The starting design was a 68-residue helical minibinder that sat against ferredoxin:thioredoxin reductase using its second and third helices and the loop leading into the second. Every structure and binding outcome described here was computed rather than measured.

Target: MSWYERLKKNAEKNAEKNHMSLCPDSEQLDSLIKGLVENRERYGYPSCPCRVSSGILENDKDIICPCDYRTPDVEEYGMCYCALYVHKDVHEGKSPLEPIPERRPYEKQLGSLGFE

Starting design: QHLSAEQKKYAKAAMKIYAENVEEDKKHPNFNRIMLRSVQKLMDKYGVSKKDANEIIEYVDDEWDAQQ

Folding the sequences together gives this model.
Amino acid sequence: MSWYERLKKNAEKNAEKNHMSLCPDSEQLDSLIKGLVENRERYGYPSCPCRVSSGILENDKDIICPCDYRTPDVEEYGMCYCALYVHKDVHEGKSPLEPIPERRPYEKQLGSLGFE
Amino acid sequence: QHLSAEQKKYAKAAMKIYAENVEEDKKHPNFNRIMLRSVQKLMDKYGVSKKDANEIIEYVDDEWDAQQ
């Protein structure tokens, strides 16, 4: 099983168990899974493809997909930050895919830029 | 995926580690973090290389998925 297939399968299983869906745009979904594969190859872990990774696992555990912010973002905005996971209403076309605000604490974002 | 004879020595222990990590994630396992935690634990406990640990845990993840 390729890492593309493994990461996609795991996202599908996680979405189902959490009563969510995946991004309804097939090209965007493909790009997001490829982004997870690329991050795993580059950093050794499949961090969020829409965030800057520090390259230090201990600093990035919160953004290993599915990130710690996914569930509250799906509940509040209908999607996670990268839009890989979406509320069923978004999947059914009842709500649009739009950028959402960053829930990740600012201090953790500084770690990705090399600040203490 | 085929494990080498040396890698197979750790497969049973690796499955136990993986299963314990699944249980610790309670209701909604994050299998990406479970795999990473399992790789690190296998390296720490048995001294296997990162390459071998990754290959063993990929095998274990496939076996776990086949059992569900």
């Amino acid at each position: 099983m390729s890492w593309y297939e493994r990461l996609k399968k795991n996202a599908e299983k996680n979405a189902e168990k959490n009563h969510m869906s995946l991004c309804p745009d097939s090209e965007q979904l493909d790009s997001l899974i490829k982004g997870l594969v690329e991050n795993r190859e580059r950093y050794g872990y499949p961090s969020c493809p829409c965030r800057v990774s520090s390259g230090i696992l201990e600093n990035d555990k919160d953004i290993i997909c599915p990130c710690d912010y996914r569930t509250p973002d799906v509940e509040e905005y209908g999607m996670c930050y990268c839009a890989l996971y979406v509320h069923k209403d978004v999947h059914e076309g009842k709500s649009p895919l739009e950028p959402i605000p960053e829930r990740r604490p600012y201090e953790k974002q500084l770690g990705s830029l090399g600040f203490e | 995926q085929h494990l080498s004879a040396e890698q197979k020595k750790y497969a049973k222990a690796a499955m136990k580690i993986y299963a314990e990590n699944v249980e610790e994630d309670k209701k909604h396992p994050n299998f990406n973090r479970i795999m990473l935690r399992s790789v690190q634990k296998l390296m720490d406990k048995y001294g296997v290389s990162k390459k071998d640990a990754n290959e063993i845990i990929e095998y274990v993840d496939d076996e776990w998925d086949a059992q569900q």

The binder's loop met target Asn14 and Pro66. On its second helix, Met35 rested against target Trp3 and Arg6, and Leu36 against target Tyr45 and Ile64. Its third helix presented Glu58, Asp61, Asp62 and Asp65 to the target's basic Arg6, Lys9, Lys13 and Arg40.

Carrying Asp61→Gln, the first change, the binder was predicted to bind better than the starting design. Salt bridges to target Arg6 and Lys9 gave way to hydrogen bonds with Arg6 and Asn10, which an amide can make by both accepting and donating. Binder Phe31 also settled against target Asn10, Asn14 and Pro66. The change was kept.

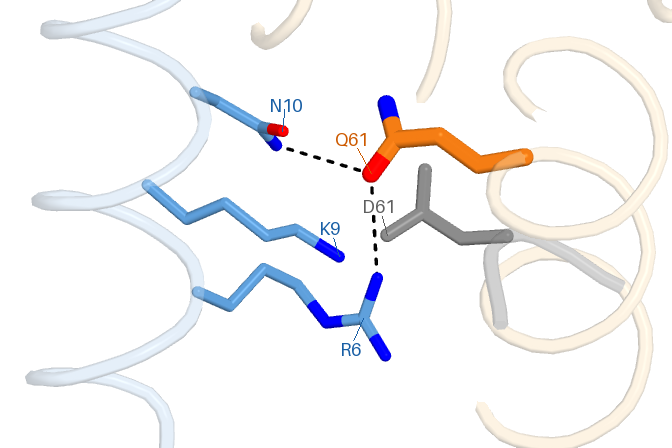
Asp61→Gln beside target Arg6, Lys9 and Asn10, with the old side chain gray, the new one orange and target residues blue. These views use one predicted model apiece and draw its polar contacts as dashes; the text goes by what most predictions agree on, which may be fewer bonds.

Asp62→Trp was likely a large setback and was dropped. The aspartate had paired with target Arg6 and Lys9; with a bulky, neutral ring there, the binder could not be placed reliably.

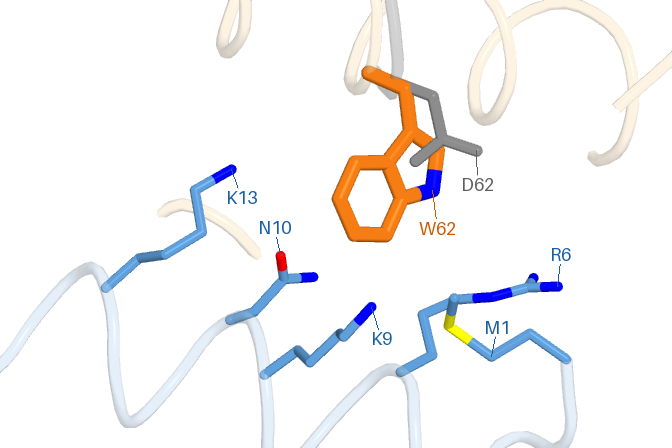
Asp62→Trp near target Arg6, Lys9 and Asn10.

Together, Ala13→Leu, Phe31→Glu and Gln61→Arg sharply reduced predicted engagement and were discarded. Binder Ala13 had no stable contact, but Phe31 had covered target Asn10, Ala11, Asn14 and Pro66, and Gln61 had bonded to target Arg6 and Asn10. No convincing complex emerged, and no single change could be blamed.

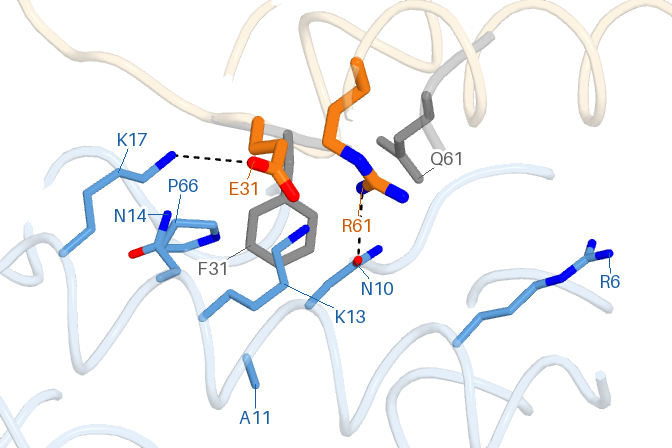
Phe31→Glu and Gln61→Arg among target Arg6, Asn10, Asn14 and Pro66.

With Gln61→His, modelled binding stayed about level with the best design so far, and glutamine remained. Histidine only grazed target Asn10, giving up the hydrogen bonds to it and Arg6, while contacts shifted elsewhere. The earlier gain may therefore have owed more to removing aspartate than to those bonds.

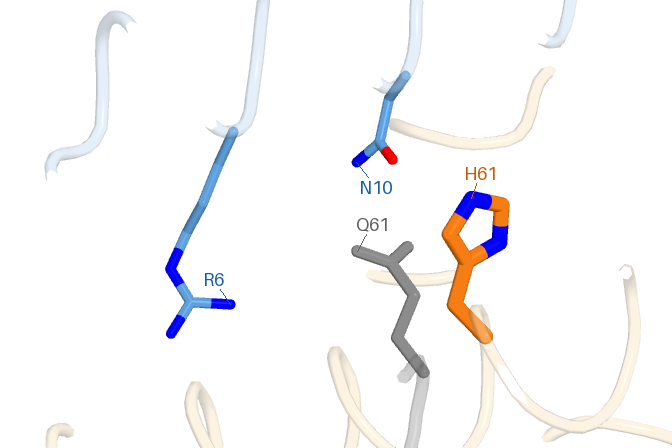
Gln61→His beside target Arg6 and Asn10.

Carrying Pro29→Leu, the binder was greatly improved in predicted binding and became the best design so far. The loop proline had only brushed target Asn14 and Pro66, whereas leucine made a backbone hydrogen bond to Asn14 and lay against Lys17. Binder His28 and Asn32 gained hydrogen bonds to target Asn14 and Asn10, respectively. Removing proline's ring plausibly freed the loop to fit this target helix.

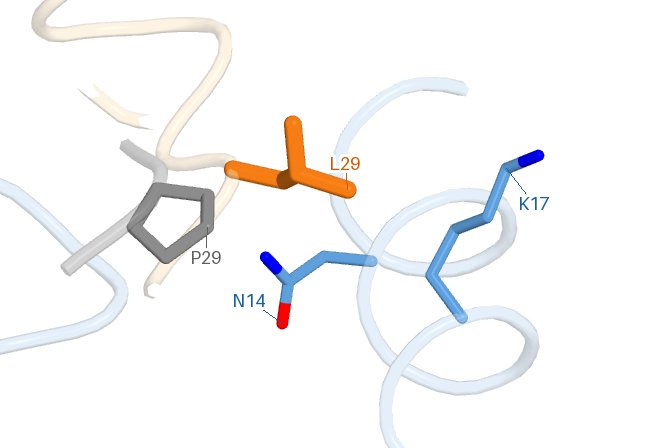
Pro29→Leu beside target Asn14 and Lys17.

Asp65→Glu was likely a major setback and was not kept. The salt bridge to target Lys13 survived, but packing against it vanished, as did contacts from binder His28 and Phe31. The longer acid may have nudged the binder out of position.

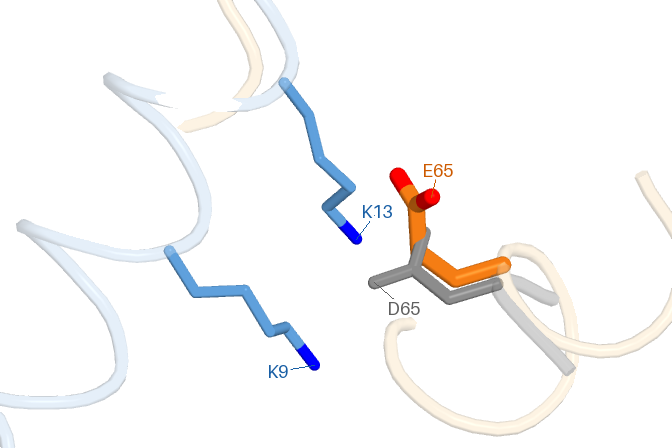
Asp65→Glu near target Lys9 and Lys13.

The computed effect of Glu58→Arg was a steep loss of engagement, so glutamate stayed. It had hydrogen-bonded to target Trp3 and leaned on Trp3 and Arg6. Arginine left no dependable binding mode, perhaps because it brought positive charge to an already basic patch.

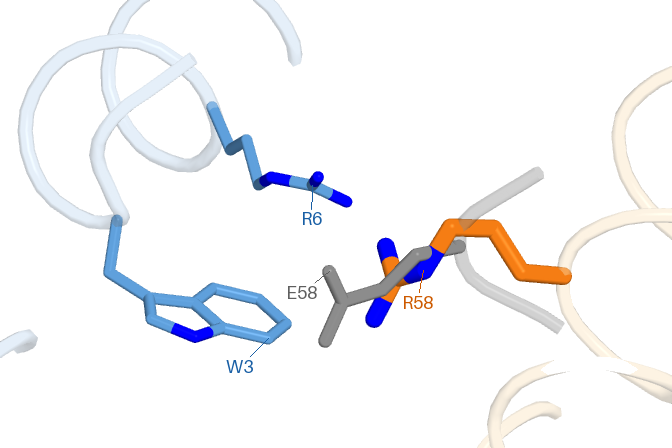
Glu58→Arg beside target Trp3 and Arg6.

With Met35→Ala, predicted binding fell sharply, and the change was dropped. Alanine lost methionine's hold on target Trp3 and Arg6, and contacts around the binder's loop went too. A long, flexible nonpolar side chain seemed necessary to reach that surface.

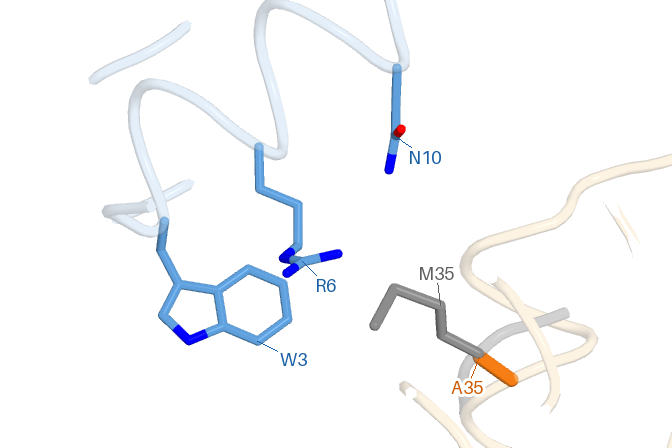
Met35→Ala near target Trp3, Arg6 and Asn10.

Carrying Glu58→Asp, the binder was badly impaired in modelled binding, and glutamate again stayed. Aspartate formed a salt bridge and a backbone hydrogen bond with target Arg6 but no longer touched Trp3. Alongside the arginine result, this suggested that the position needed both negative charge and reach.

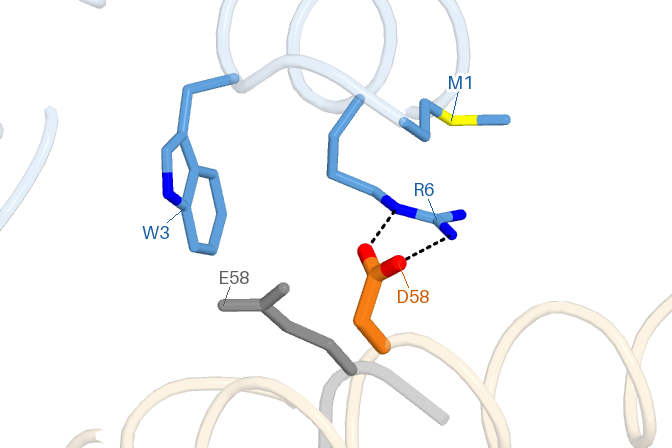
Glu58→Asp near target Met1, Trp3 and Arg6.

Asp62→Gln was likely a severe setback and was discarded. Without the acid that paired with target Arg6, the binder's placement became uncertain. Since tryptophan had also failed here, lost charge was a likelier common cause than bulk.

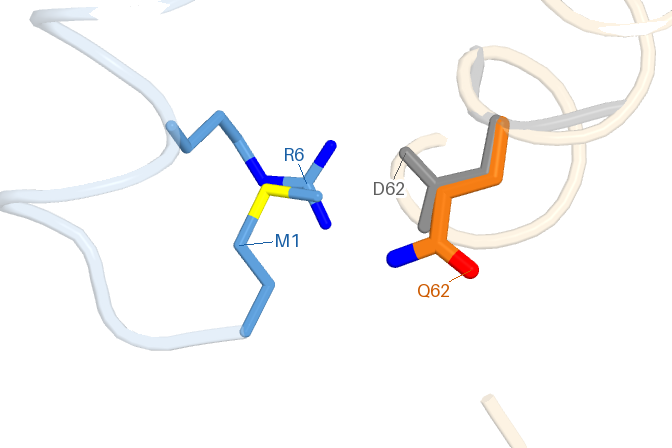
Asp62→Gln, laid onto the earlier design's pose, near target Met1 and Arg6.

The next step, Lys27→Asp, improved predicted engagement and was carried forward. Near the end of the first helix, lysine had made no lasting contact, and aspartate only skimmed target Asn18. These contacts did not explain the gain, though a more negative binder may have suited this basic face.

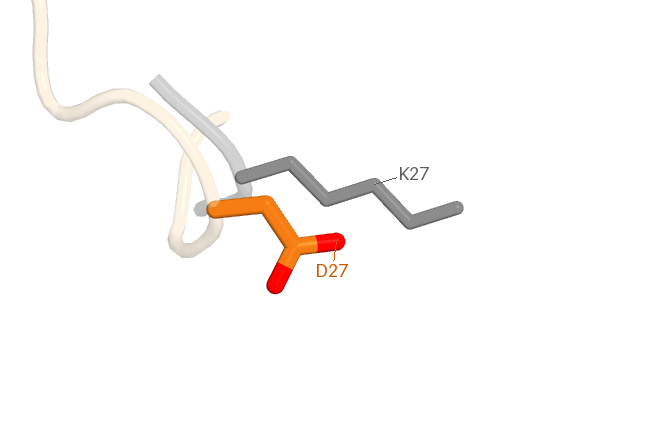
Lys27→Asp, with no target residue close enough to be drawn.

With Glu20→Lys, His28→Asp and Phe31→Leu together, expected binding went up, and all three were kept. Binder position 20 had no steady contact before or after, and Leu31 preserved phenylalanine's packing against target Asn10 and Lys13. Binder Asp28 retained the backbone bonds to target Asn14 and Asn18, adding a hydrogen bond to Asn18 and a salt bridge to Arg70. Elsewhere, binder Lys26 reached target Lys17, and binder Glu58 paired with target Arg40. The new acid was a plausible contributor, but was never tested alone.

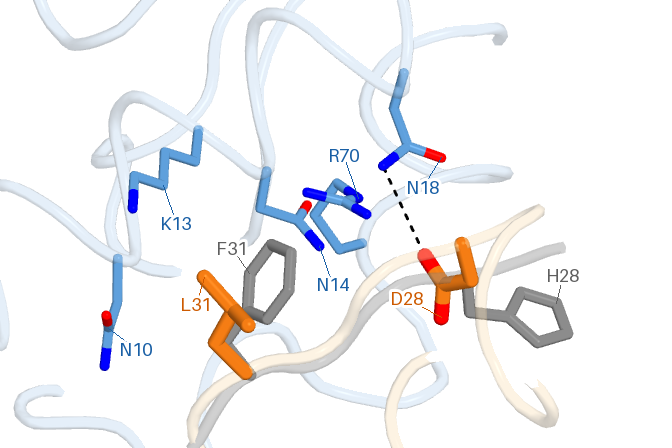
His28→Asp and Phe31→Leu among target Asn10, Lys13, Asn14, Asn18 and Arg70.

Carrying Asn54→Leu, the binder was predicted to bind less well, so asparagine remained. Its glancing contact with target Arg40 disappeared, along with binder Glu58's salt bridge to that residue. A nonpolar group may have fitted poorly beside this charged pair.

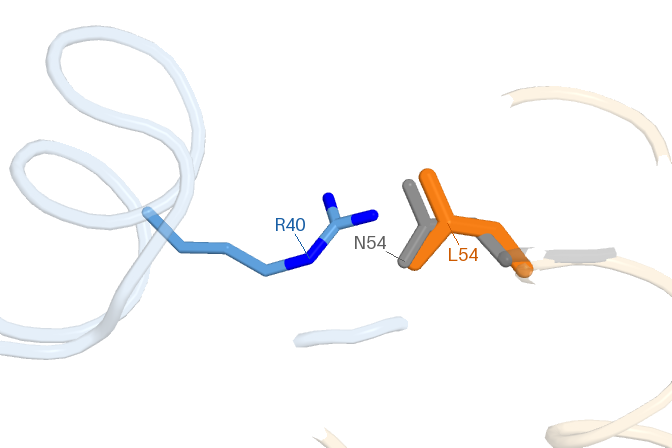
Asn54→Leu near target Arg40.

Arg33→Thr was likely a wash and was not adopted. From the second helix, arginine had bonded to the backbone of target Lys61, lain against Ile64 and paired with Asp68, while threonine scarcely met Ile64. Those contacts apparently added little net benefit.

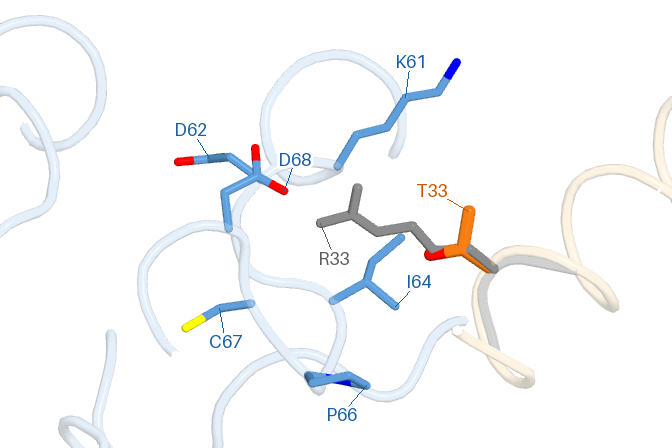
Arg33→Thr near target Lys61, Ile64 and Asp68.

The combined effect of Asp28→Val, Leu29→Ile and Asn32→Val was much weaker predicted engagement, and none was kept. Binder Ile29 preserved leucine's contacts, but Val28 lost the bonds to target Asn14, Asn18 and Arg70. Binder Val32 touched target Pro46 and Ile64 without asparagine's hydrogen bonds to Asn10 and the Cys65 backbone. The lost polar contacts probably mattered, though their shares could not be separated.

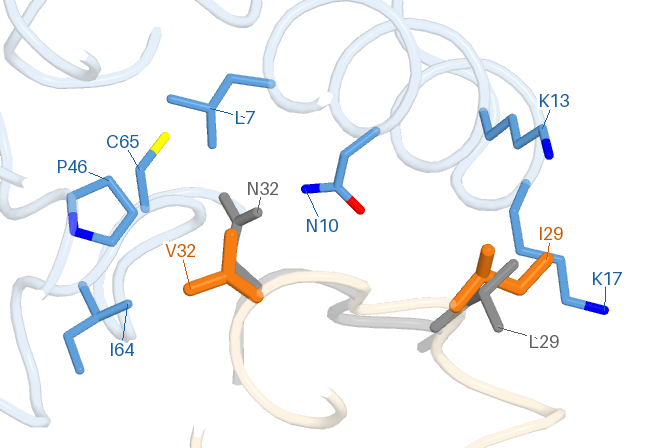
Asn32→Val and Leu29→Ile among target Asn10, Lys17, Pro46, Ile64 and Cys65.

With Asp28→Ile, Asn30→Val and Arg33→Phe, computed binding dropped steeply, and the set was rejected. No trustworthy arrangement was found. Nonpolar groups had replaced the binder's hydrogen-bonding partners for target Asn18 and the Pro66 and Lys61 backbones, possibly leaving those groups unsatisfied.

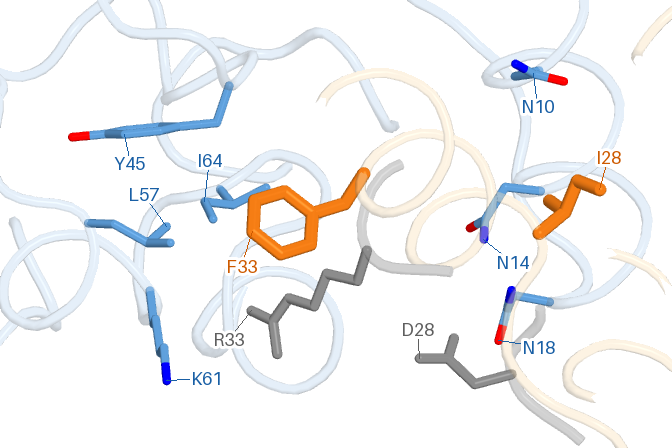
Arg33→Phe and Asp28→Ile among target Asn14, Asn18, Lys61 and Ile64.

Carrying Leu36→Arg, the binder was heavily impaired in predicted binding, and leucine stayed. It had nestled against target Tyr45 and Ile64, whereas the arginine variant found no clear seat, probably because burying a charge on that nonpolar patch was costly.

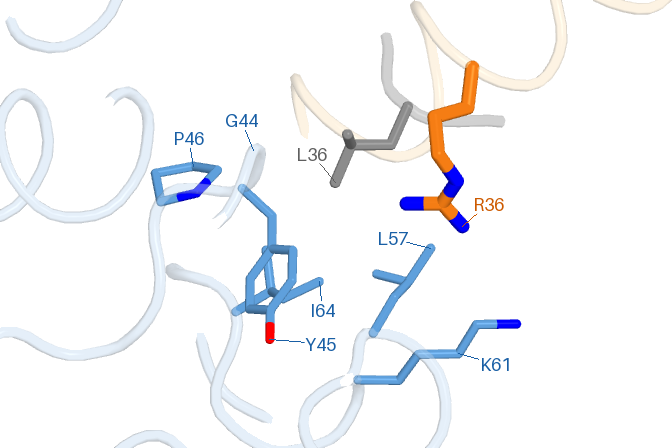
Leu36→Arg near target Tyr45, Pro46, Leu57 and Ile64.

The best design overall combined Glu20→Lys, Lys27→Asp, His28→Asp, Pro29→Leu, Phe31→Leu and Asp61→Gln. It was predicted to bind far better than the start, with a confidently modelled interface.

Final design: QHLSAEQKKYAKAAMKIYAKNVEEDKDDLNLNRIMLRSVQKLMDKYGVSKKDANEIIEYVQDEWDAQQ

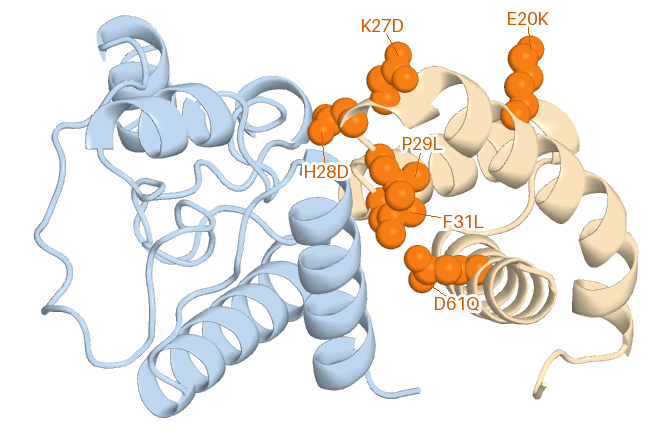
The whole final complex, with the target pale blue, the binder pale orange and side chains that differ from the start as orange spheres.

For this target, the predictions favored a nonpolar center on the binder's second helix, with Met35 against target Trp3 and Arg6 and Leu36 against target Tyr45 and Ile64. On the third helix they favored specific acids: Glu58 reaching target Trp3, Asp62 at target Arg6 and Asp65 at target Lys13. Binder position 61 did better with neutral glutamine or histidine, and position 33 tolerated threonine. Around the binder's loop, they favored leucine over proline at 29 and aspartate at 27, with support only from combined changes for polar Asp28, Asn30 and Asn32. They argued against shrinking binder Met35, putting arginine at 36 or 58, neutralizing 62, placing leucine at 54, or treating aspartate and glutamate as interchangeable at 58 and 65.